# Design review: an antibody Fv against a pyridoxamine 5'-phosphate oxidase family protein

Target, a pyridoxamine 5'-phosphate oxidase family protein from Georgenia yuyongxinii: MSIKVEVAELGAAMAEHDFAYLLSPGQERPHVVALVPRLVGGELVLDSPGRSALALAGDHPAVTLVFPPRQASGFTLIVDGVVRAVDAESDSSGVPTLTVVPAHAILHRPAVRTS

Starting Fv, numbered sequentially along each chain: VH: QVQLQESGPGLVAPSQSLSITCTVSGFSRENVEDNWVRQPPGKGLEWLGMIYQGGSRNYNSALKSRLSISKDNSKSQVFLKMNSLHTDDTARYYCARYGAASRTYWGQGTTVTVSS VL: DIVLTQSPASLSASVGETVTITCRASGNIYILVAWYQQKQGKSPQLLVYYADDLKDGVPSRFSGSGSGTQYSLKINSLQPDDFGSYYCQHIHFKYTFGGGTKLEIK

Folding the sequences together gives this model.
Amino acid sequence: MSIKVEVAELGAAMAEHDFAYLLSPGQERPHVVALVPRLVGGELVLDSPGRSALALAGDHPAVTLVFPPRQASGFTLIVDGVVRAVDAESDSSGVPTLTVVPAHAILHRPAVRTS
Amino acid sequence: QVQLQESGPGLVAPSQSLSITCTVSGFSRENVEDNWVRQPPGKGLEWLGMIYQGGSRNYNSALKSRLSISKDNSKSQVFLKMNSLHTDDTARYYCARYGAASRTYWGQGTTVTVSS
Amino acid sequence: DIVLTQSPASLSASVGETVTITCRASGNIYILVAWYQQKQGKSPQLLVYYADDLKDGVPSRFSGSGSGTQYSLKINSLQPDDFGSYYCQHIHFKYTFGGGTKLEIK
């Protein structure tokens, strides 16, 4: 079961979730890292996403964030987006970041057997 | 409210270096990206480069060898340096702050004339 | 660097007409495009971001569209205040501008 979430309502949907997995396209398998996205001005800011996610973002900017439900009966929030910015500076006191523009979002739960 | 003001030399001789300071006033709680853009008289906008919140920099590839962008967060200032000036570098120079896409702020720009 | 090709470079139109300005990118820019208006002697002003999101306060006769490598700005029912220059900008890593479109009154 999937329910569309308008991008303008993403903040409300995210408030029902604690964290996300960032899925970045890899060679054979997606690269996956857990992190806590911040929604800032309609964009998703990902602090300290790890070296692999930073490296993949240049050539593979289309990414997905998967927010698992807090409870087993809850919905998973799935956000497809595009990496707009990579601030990978490592010799400053700043934290490396990715900035993701959300393009599409849904609430999803597993199909259940009805028989 | 965020305001930006450029301060530059006005007139500079060819082969010398250009230095422009962008002073930013007002508070921003979000990560910001500070950009330099120029516009030669009667011509279009040309993006020169930018500095991210964390200090990473991107430059226009055609100009990269002559450009340096830096900042001083304690003074809320962003700096542009361009070396080896040519008369074609005569332009109005803008700083622009990109917070979120809908919160974009531009200075009024400062004119730099490169002439002997 | 992504190259943005705007067309037309100049355009003459009358008040009340509808015009469309196009921006073609040399590679996929993933809707990461903004449109600006610049009036003579003024700083650029944001109209549209993320291809089709209208900035607050911009009249609804402006609209953006597109995907992939092709993007457009449409201005319905031109008003006297709409004449000036228009730029598309790639807002992904390097924030390249298109060459601009000068919109003049006929």

All structures and binding outcomes here are computed predictions, not measurements.

## Heavy CDR2 and accompanying sites

Heavy Y52L improves the modelled interface and becomes the working design. The tyrosine lies across target A85, V86 and D87 at the end of a strand, whereas leucine keeps only D87. Light Y50 also loses its packing against target E43. These losses do not explain the gain, though a more compact side chain may let the loop sit more comfortably.

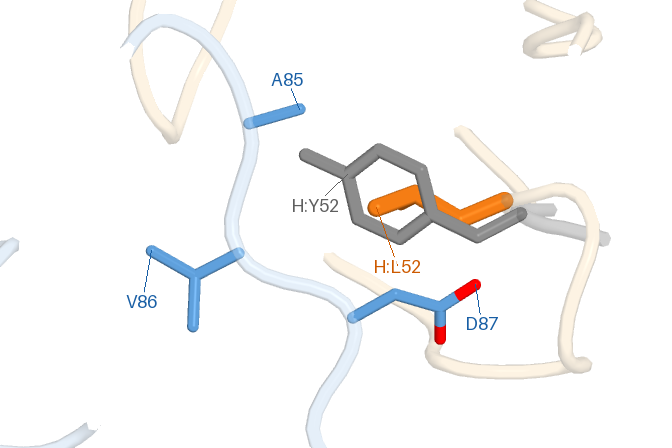
Heavy Y52L beside target A85, V86 and D87, with the old side chain gray, the new one orange and target residues blue. Throughout, dashed lines are the polar contacts of just the one model drawn; the description keeps to bonds found in a majority of the models.

With heavy G54D + heavy G55R + light H92K, the modelled interface deteriorates sharply, and the mutant is set aside. In the working design, the backbone of heavy G54 hydrogen-bonds to target D87 and D91, heavy G55 grazes the same stretch, and light H92 bonds to the backbone of target V83. The mutant cannot be placed reliably. Its turn may need glycine's flexibility, but no substitution is isolated.

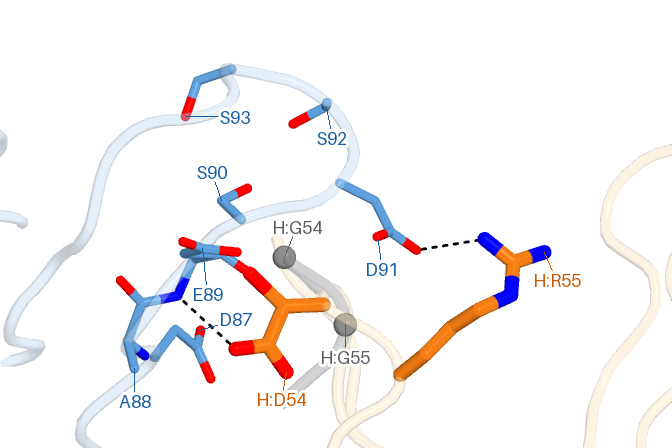
Heavy G54D + heavy G55R beside target residues D87 through S93.

Heavy Q53F leaves the modelled interface about level, so glutamine stays. Both side chains only brush target D87, and phenylalanine adds just a glancing contact with target S93. The ring apparently finds little surface to bury.

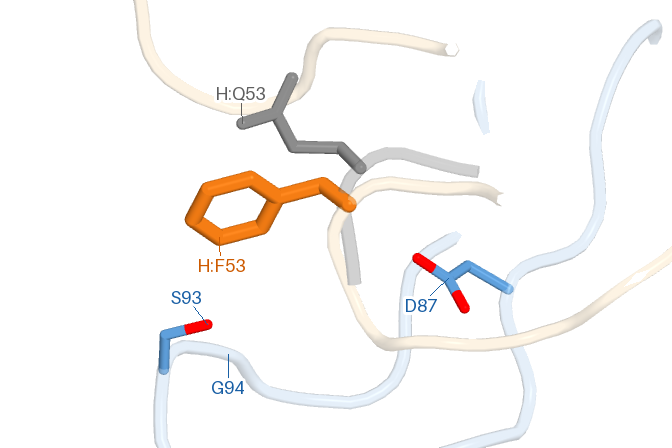
Heavy Q53F near target D87, S93 and G94.

Heavy S56L + heavy A101P + light F93R brings a large deterioration in the modelled interface, with no dependable binding geometry. Heavy A101 and light F93 make only faint contact beforehand, while heavy S56 hydrogen-bonds to target D87 and the backbone of target A88 and E89. Replacing its small hydroxyl side chain with leucine is a plausible cause, although the other substitutions may contribute.

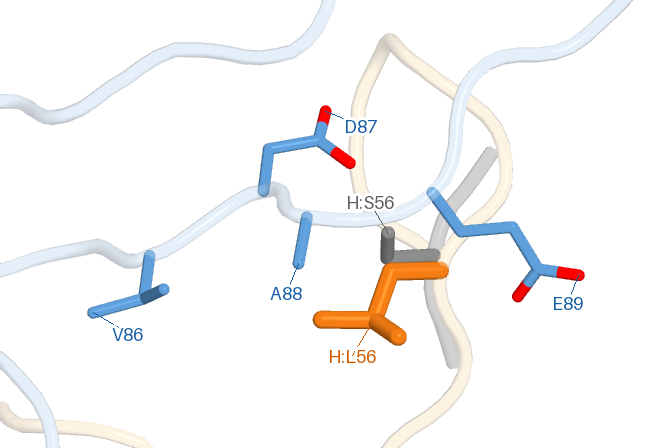
Heavy S56L beside target V86, D87, A88 and E89.

## The light-chain loops and heavy CDR3

For light Y30D + light L32M + light Y95G, the modelled interface deteriorates. Light Y30 rests against target P61 and V82, a nonpolar patch that aspartate scarcely reaches. Methionine keeps the leucine's contacts with target V82 and V101 but loses target R84, and glycine removes the hydrogen bond from light Y95 to that arginine. Any of these losses could matter.

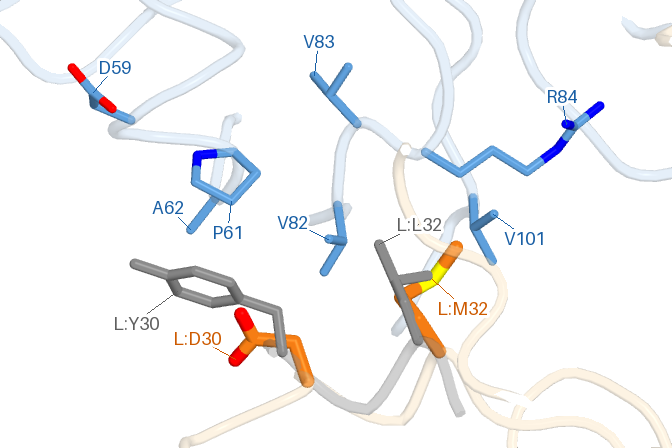
Light L32M + light Y30D near target P61, V82, R84 and V101.

Heavy A100P makes little difference to the modelled interface and is not kept. Contact from this CDR3 position shifts from target G41 and E43 to target V40, apparently an even trade.

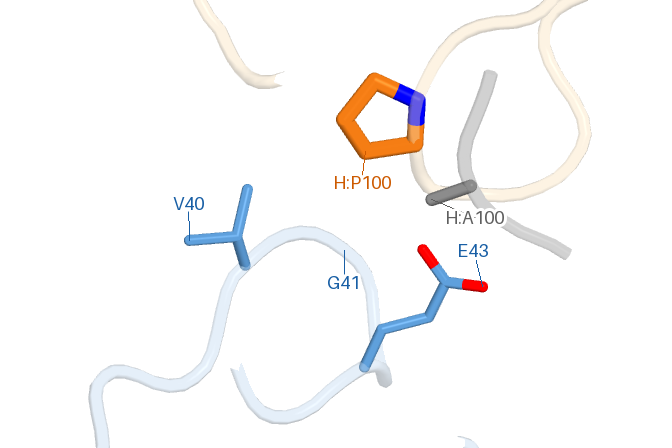
Heavy A100P beside target V40, G41 and E43.

Under heavy Q53L + heavy A101H + light L32D, the modelled interface deteriorates severely, and the Fv's placement becomes uncertain. The two heavy positions start with marginal contacts, but light L32 nestles against target V82, R84 and V101. Burying a carboxylate beside two valines is probably costly even with an arginine nearby, though that substitution is not tested alone.

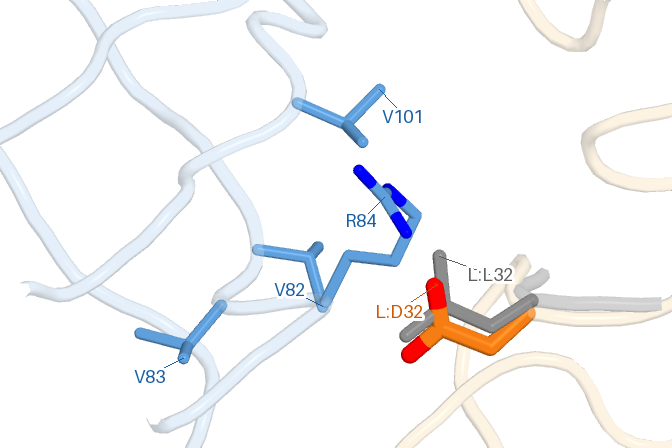
Light L32D, overlaid on the working design's pose, with target V82, V83, R84 and V101.

Light Y50L on its own makes the modelled interface deteriorate. Leucine preserves this CDR2 position's contact with target V101 but cannot hydrogen-bond to target E43. Light H92 meanwhile gains bonds to the backbone of target G58 and R84 and loses its packing with target P61. Tyrosine stays, and its advantage may lie in serving a nonpolar and a charged neighbour at once.

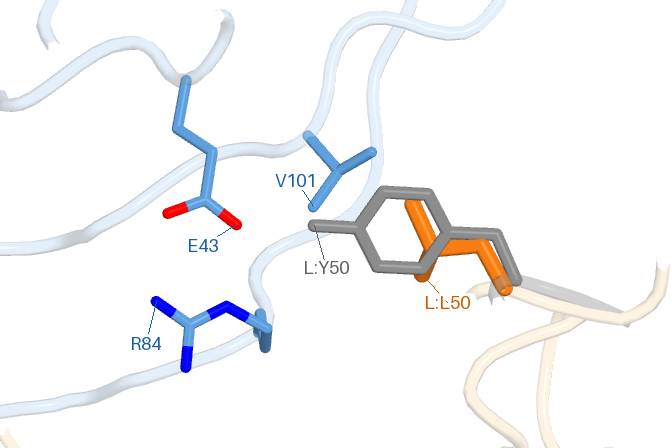
Light Y50L near target E43, R84 and V101.

## Heavy CDR1, the CDR3 loops and the periphery

With heavy N31H, the modelled interface improves, and histidine joins the working design. Asparagine only skims target V40 and V45, whereas the larger, flat ring settles against V45. The benefit probably comes from covering this nonpolar strand surface.

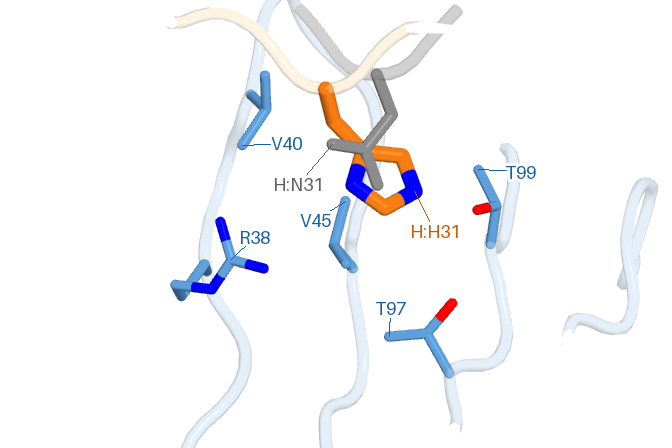
Heavy N31H among target R38, V40, V45, T97 and T99.

Heavy R57K + heavy G99V + light D52S leaves the modelled interface essentially unchanged and is not carried forward. Heavy 57 and light 52 have no lasting target contact in either form, and the faint contact of heavy 99 moves from target E43 and R84 to V40. Gains elsewhere, including backbone hydrogen bonds from heavy G54 to target D91 and heavy A101 to target E43, bring no net benefit.

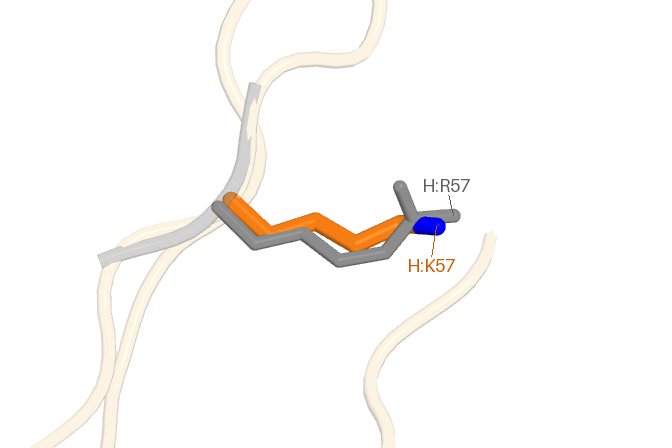
Heavy R57K, with no target residue close enough to draw.

Heavy R57K + heavy A100S + light H92Q improves the modelled interface, and all three enter the working design. Lysine remains out of steady contact, and serine meets target G41 as alanine does. Glutamine retains the hydrogen bond to the backbone of target V83 while its packing shifts from target P61 to R84. Heavy G54 gains the backbone bond to target D91, but so does the preceding, neutral mutant. The credit cannot be assigned to one substitution.

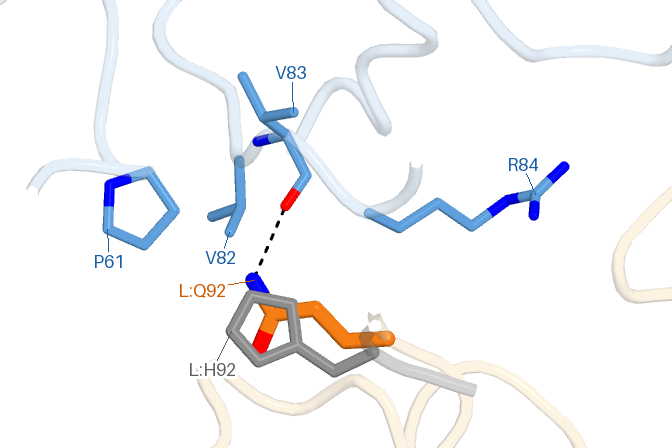
Light H92Q beside target P61, V82, V83 and R84.

## The CDR2 loops of both chains

After heavy Q53S, the modelled interface holds about steady, and glutamine is retained. The serine's backbone hydrogen-bonds to target D87, and heavy H31 gains a bond to target T99. Extra hydrogen bonds need not help, perhaps because they replace bonds to water.

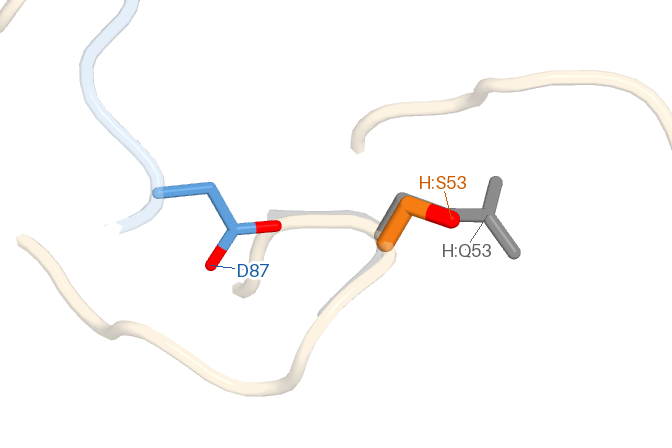
Heavy Q53S beside target D87.

Heavy L52N + light Y30L + light Y50W causes the modelled interface to deteriorate. Asparagine adds a hydrogen bond to the backbone of target V86, but light L30 loses target P61. Tryptophan covers target E43 and V101 without bonding to the glutamate, a loss shared with light Y50L. New contacts from heavy H31 to target T97 and heavy N73 to target S93 do not compensate.

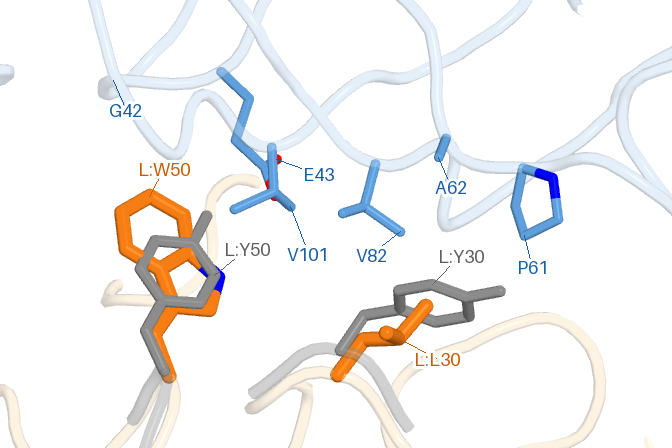
Light Y50W + light Y30L near target E43, P61, V82 and V101.

With heavy L52S alone, the modelled interface also deteriorates. Serine stays against target D87 and hydrogen-bonds to it, but heavy S56 loses its backbone bond to that aspartate. Since leucine outperforms both tyrosine and serine, a medium-sized nonpolar side chain may best support the surrounding network.

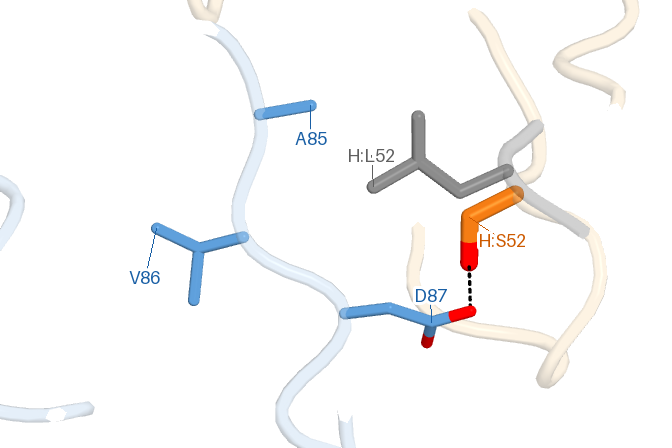
Heavy L52S beside target A85, V86 and D87.

Light D53N has no appreciable effect on the modelled interface and is dropped. Neither residue engages the target steadily, so this charge appears unimportant.

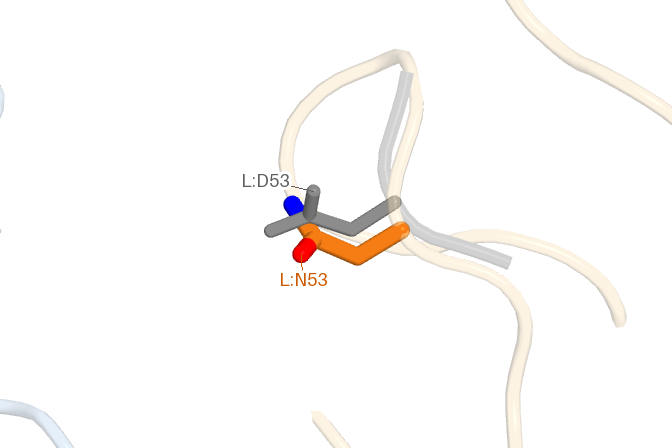
Light D53N, with no target residue close enough to draw.

## The CDR1 and CDR3 loops of both chains

Heavy R29H + heavy G99V + light I29A improves the modelled interface and becomes the working design. None of these positions holds a persistent target contact before or after, so direct contacts do not explain the result. An effect on loop shape is possible.

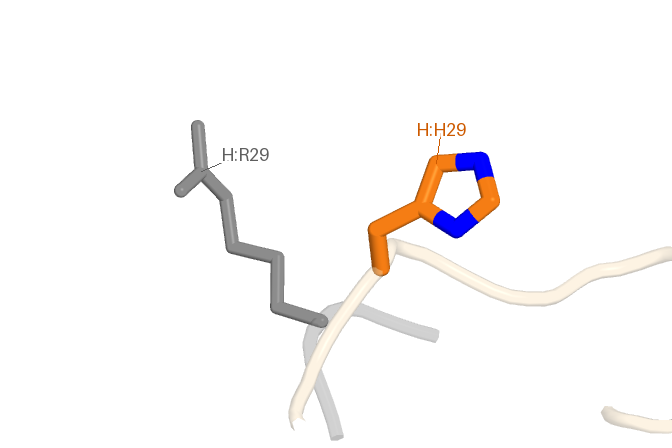
Heavy R29H, with no target residue close enough to draw.

With heavy Y98S + light I91W + light F93N, the modelled interface deteriorates, and the mutant is not kept. Serine gives up the hydrogen bonds from heavy Y98 to target E43 and R84. Asparagine keeps the backbone bond from light 93 to target R84 but loses the phenyl ring's broad contact with target G58 and V83 through V86. Tryptophan leans on target R84 more closely than isoleucine does, which apparently cannot offset those losses.

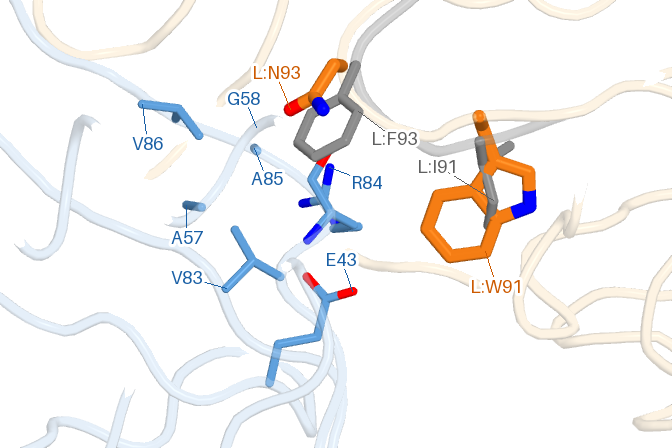
Light F93N + light I91W near target E43, G58 and V83 through V86.

## The interface as a whole

The best design carries heavy R29H + N31H + Y52L + R57K + G99V + A100S and light I29A + H92Q. Its modelled interface is confidently predicted and greatly improved over the start.

Final Fv: VH: QVQLQESGPGLVAPSQSLSITCTVSGFSHEHVEDNWVRQPPGKGLEWLGMILQGGSKNYNSALKSRLSISKDNSKSQVFLKMNSLHTDDTARYYCARYVSASRTYWGQGTTVTVSS VL: DIVLTQSPASLSASVGETVTITCRASGNAYILVAWYQQKQGKSPQLLVYYADDLKDGVPSRFSGSGSGTQYSLKINSLQPDDFGSYYCQHIQFKYTFGGGTKLEIK

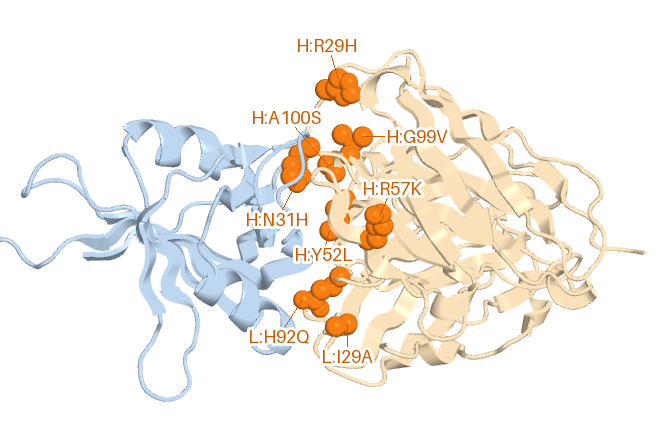
The final complex, with the target pale blue, the binder pale orange and side chains that differ from the start as orange spheres.

The predictions favor a binder organized around target R84 and D87. The arginine takes a salt bridge from heavy E33 and hydrogen bonds from heavy Y98 and light Y95. The aspartate and the loop after it suit a heavy CDR2 with leucine at 52, glycines at 54 and 55, and a small hydrogen-bonding serine at 56.

Around these anchors, the predictions favor rings and nonpolar side chains over the target's valines: heavy H31 on V45, light Y30 on V82 and nearby P61, light L32 on V101, and light F93 along V83 through V86. Light 50 is best served by a tyrosine that bonds to target E43, and glutamine at light 92 suits the backbone of target V83.

They disfavor serine at heavy 52 and leucine at light 50. Combined mutants also suggest avoiding bulk in the heavy CDR2 turn, acidic residues at light 30 and 32, and removal of the aromatics around target R84. An added hydrogen bond is not by itself a reason to expect stronger binding.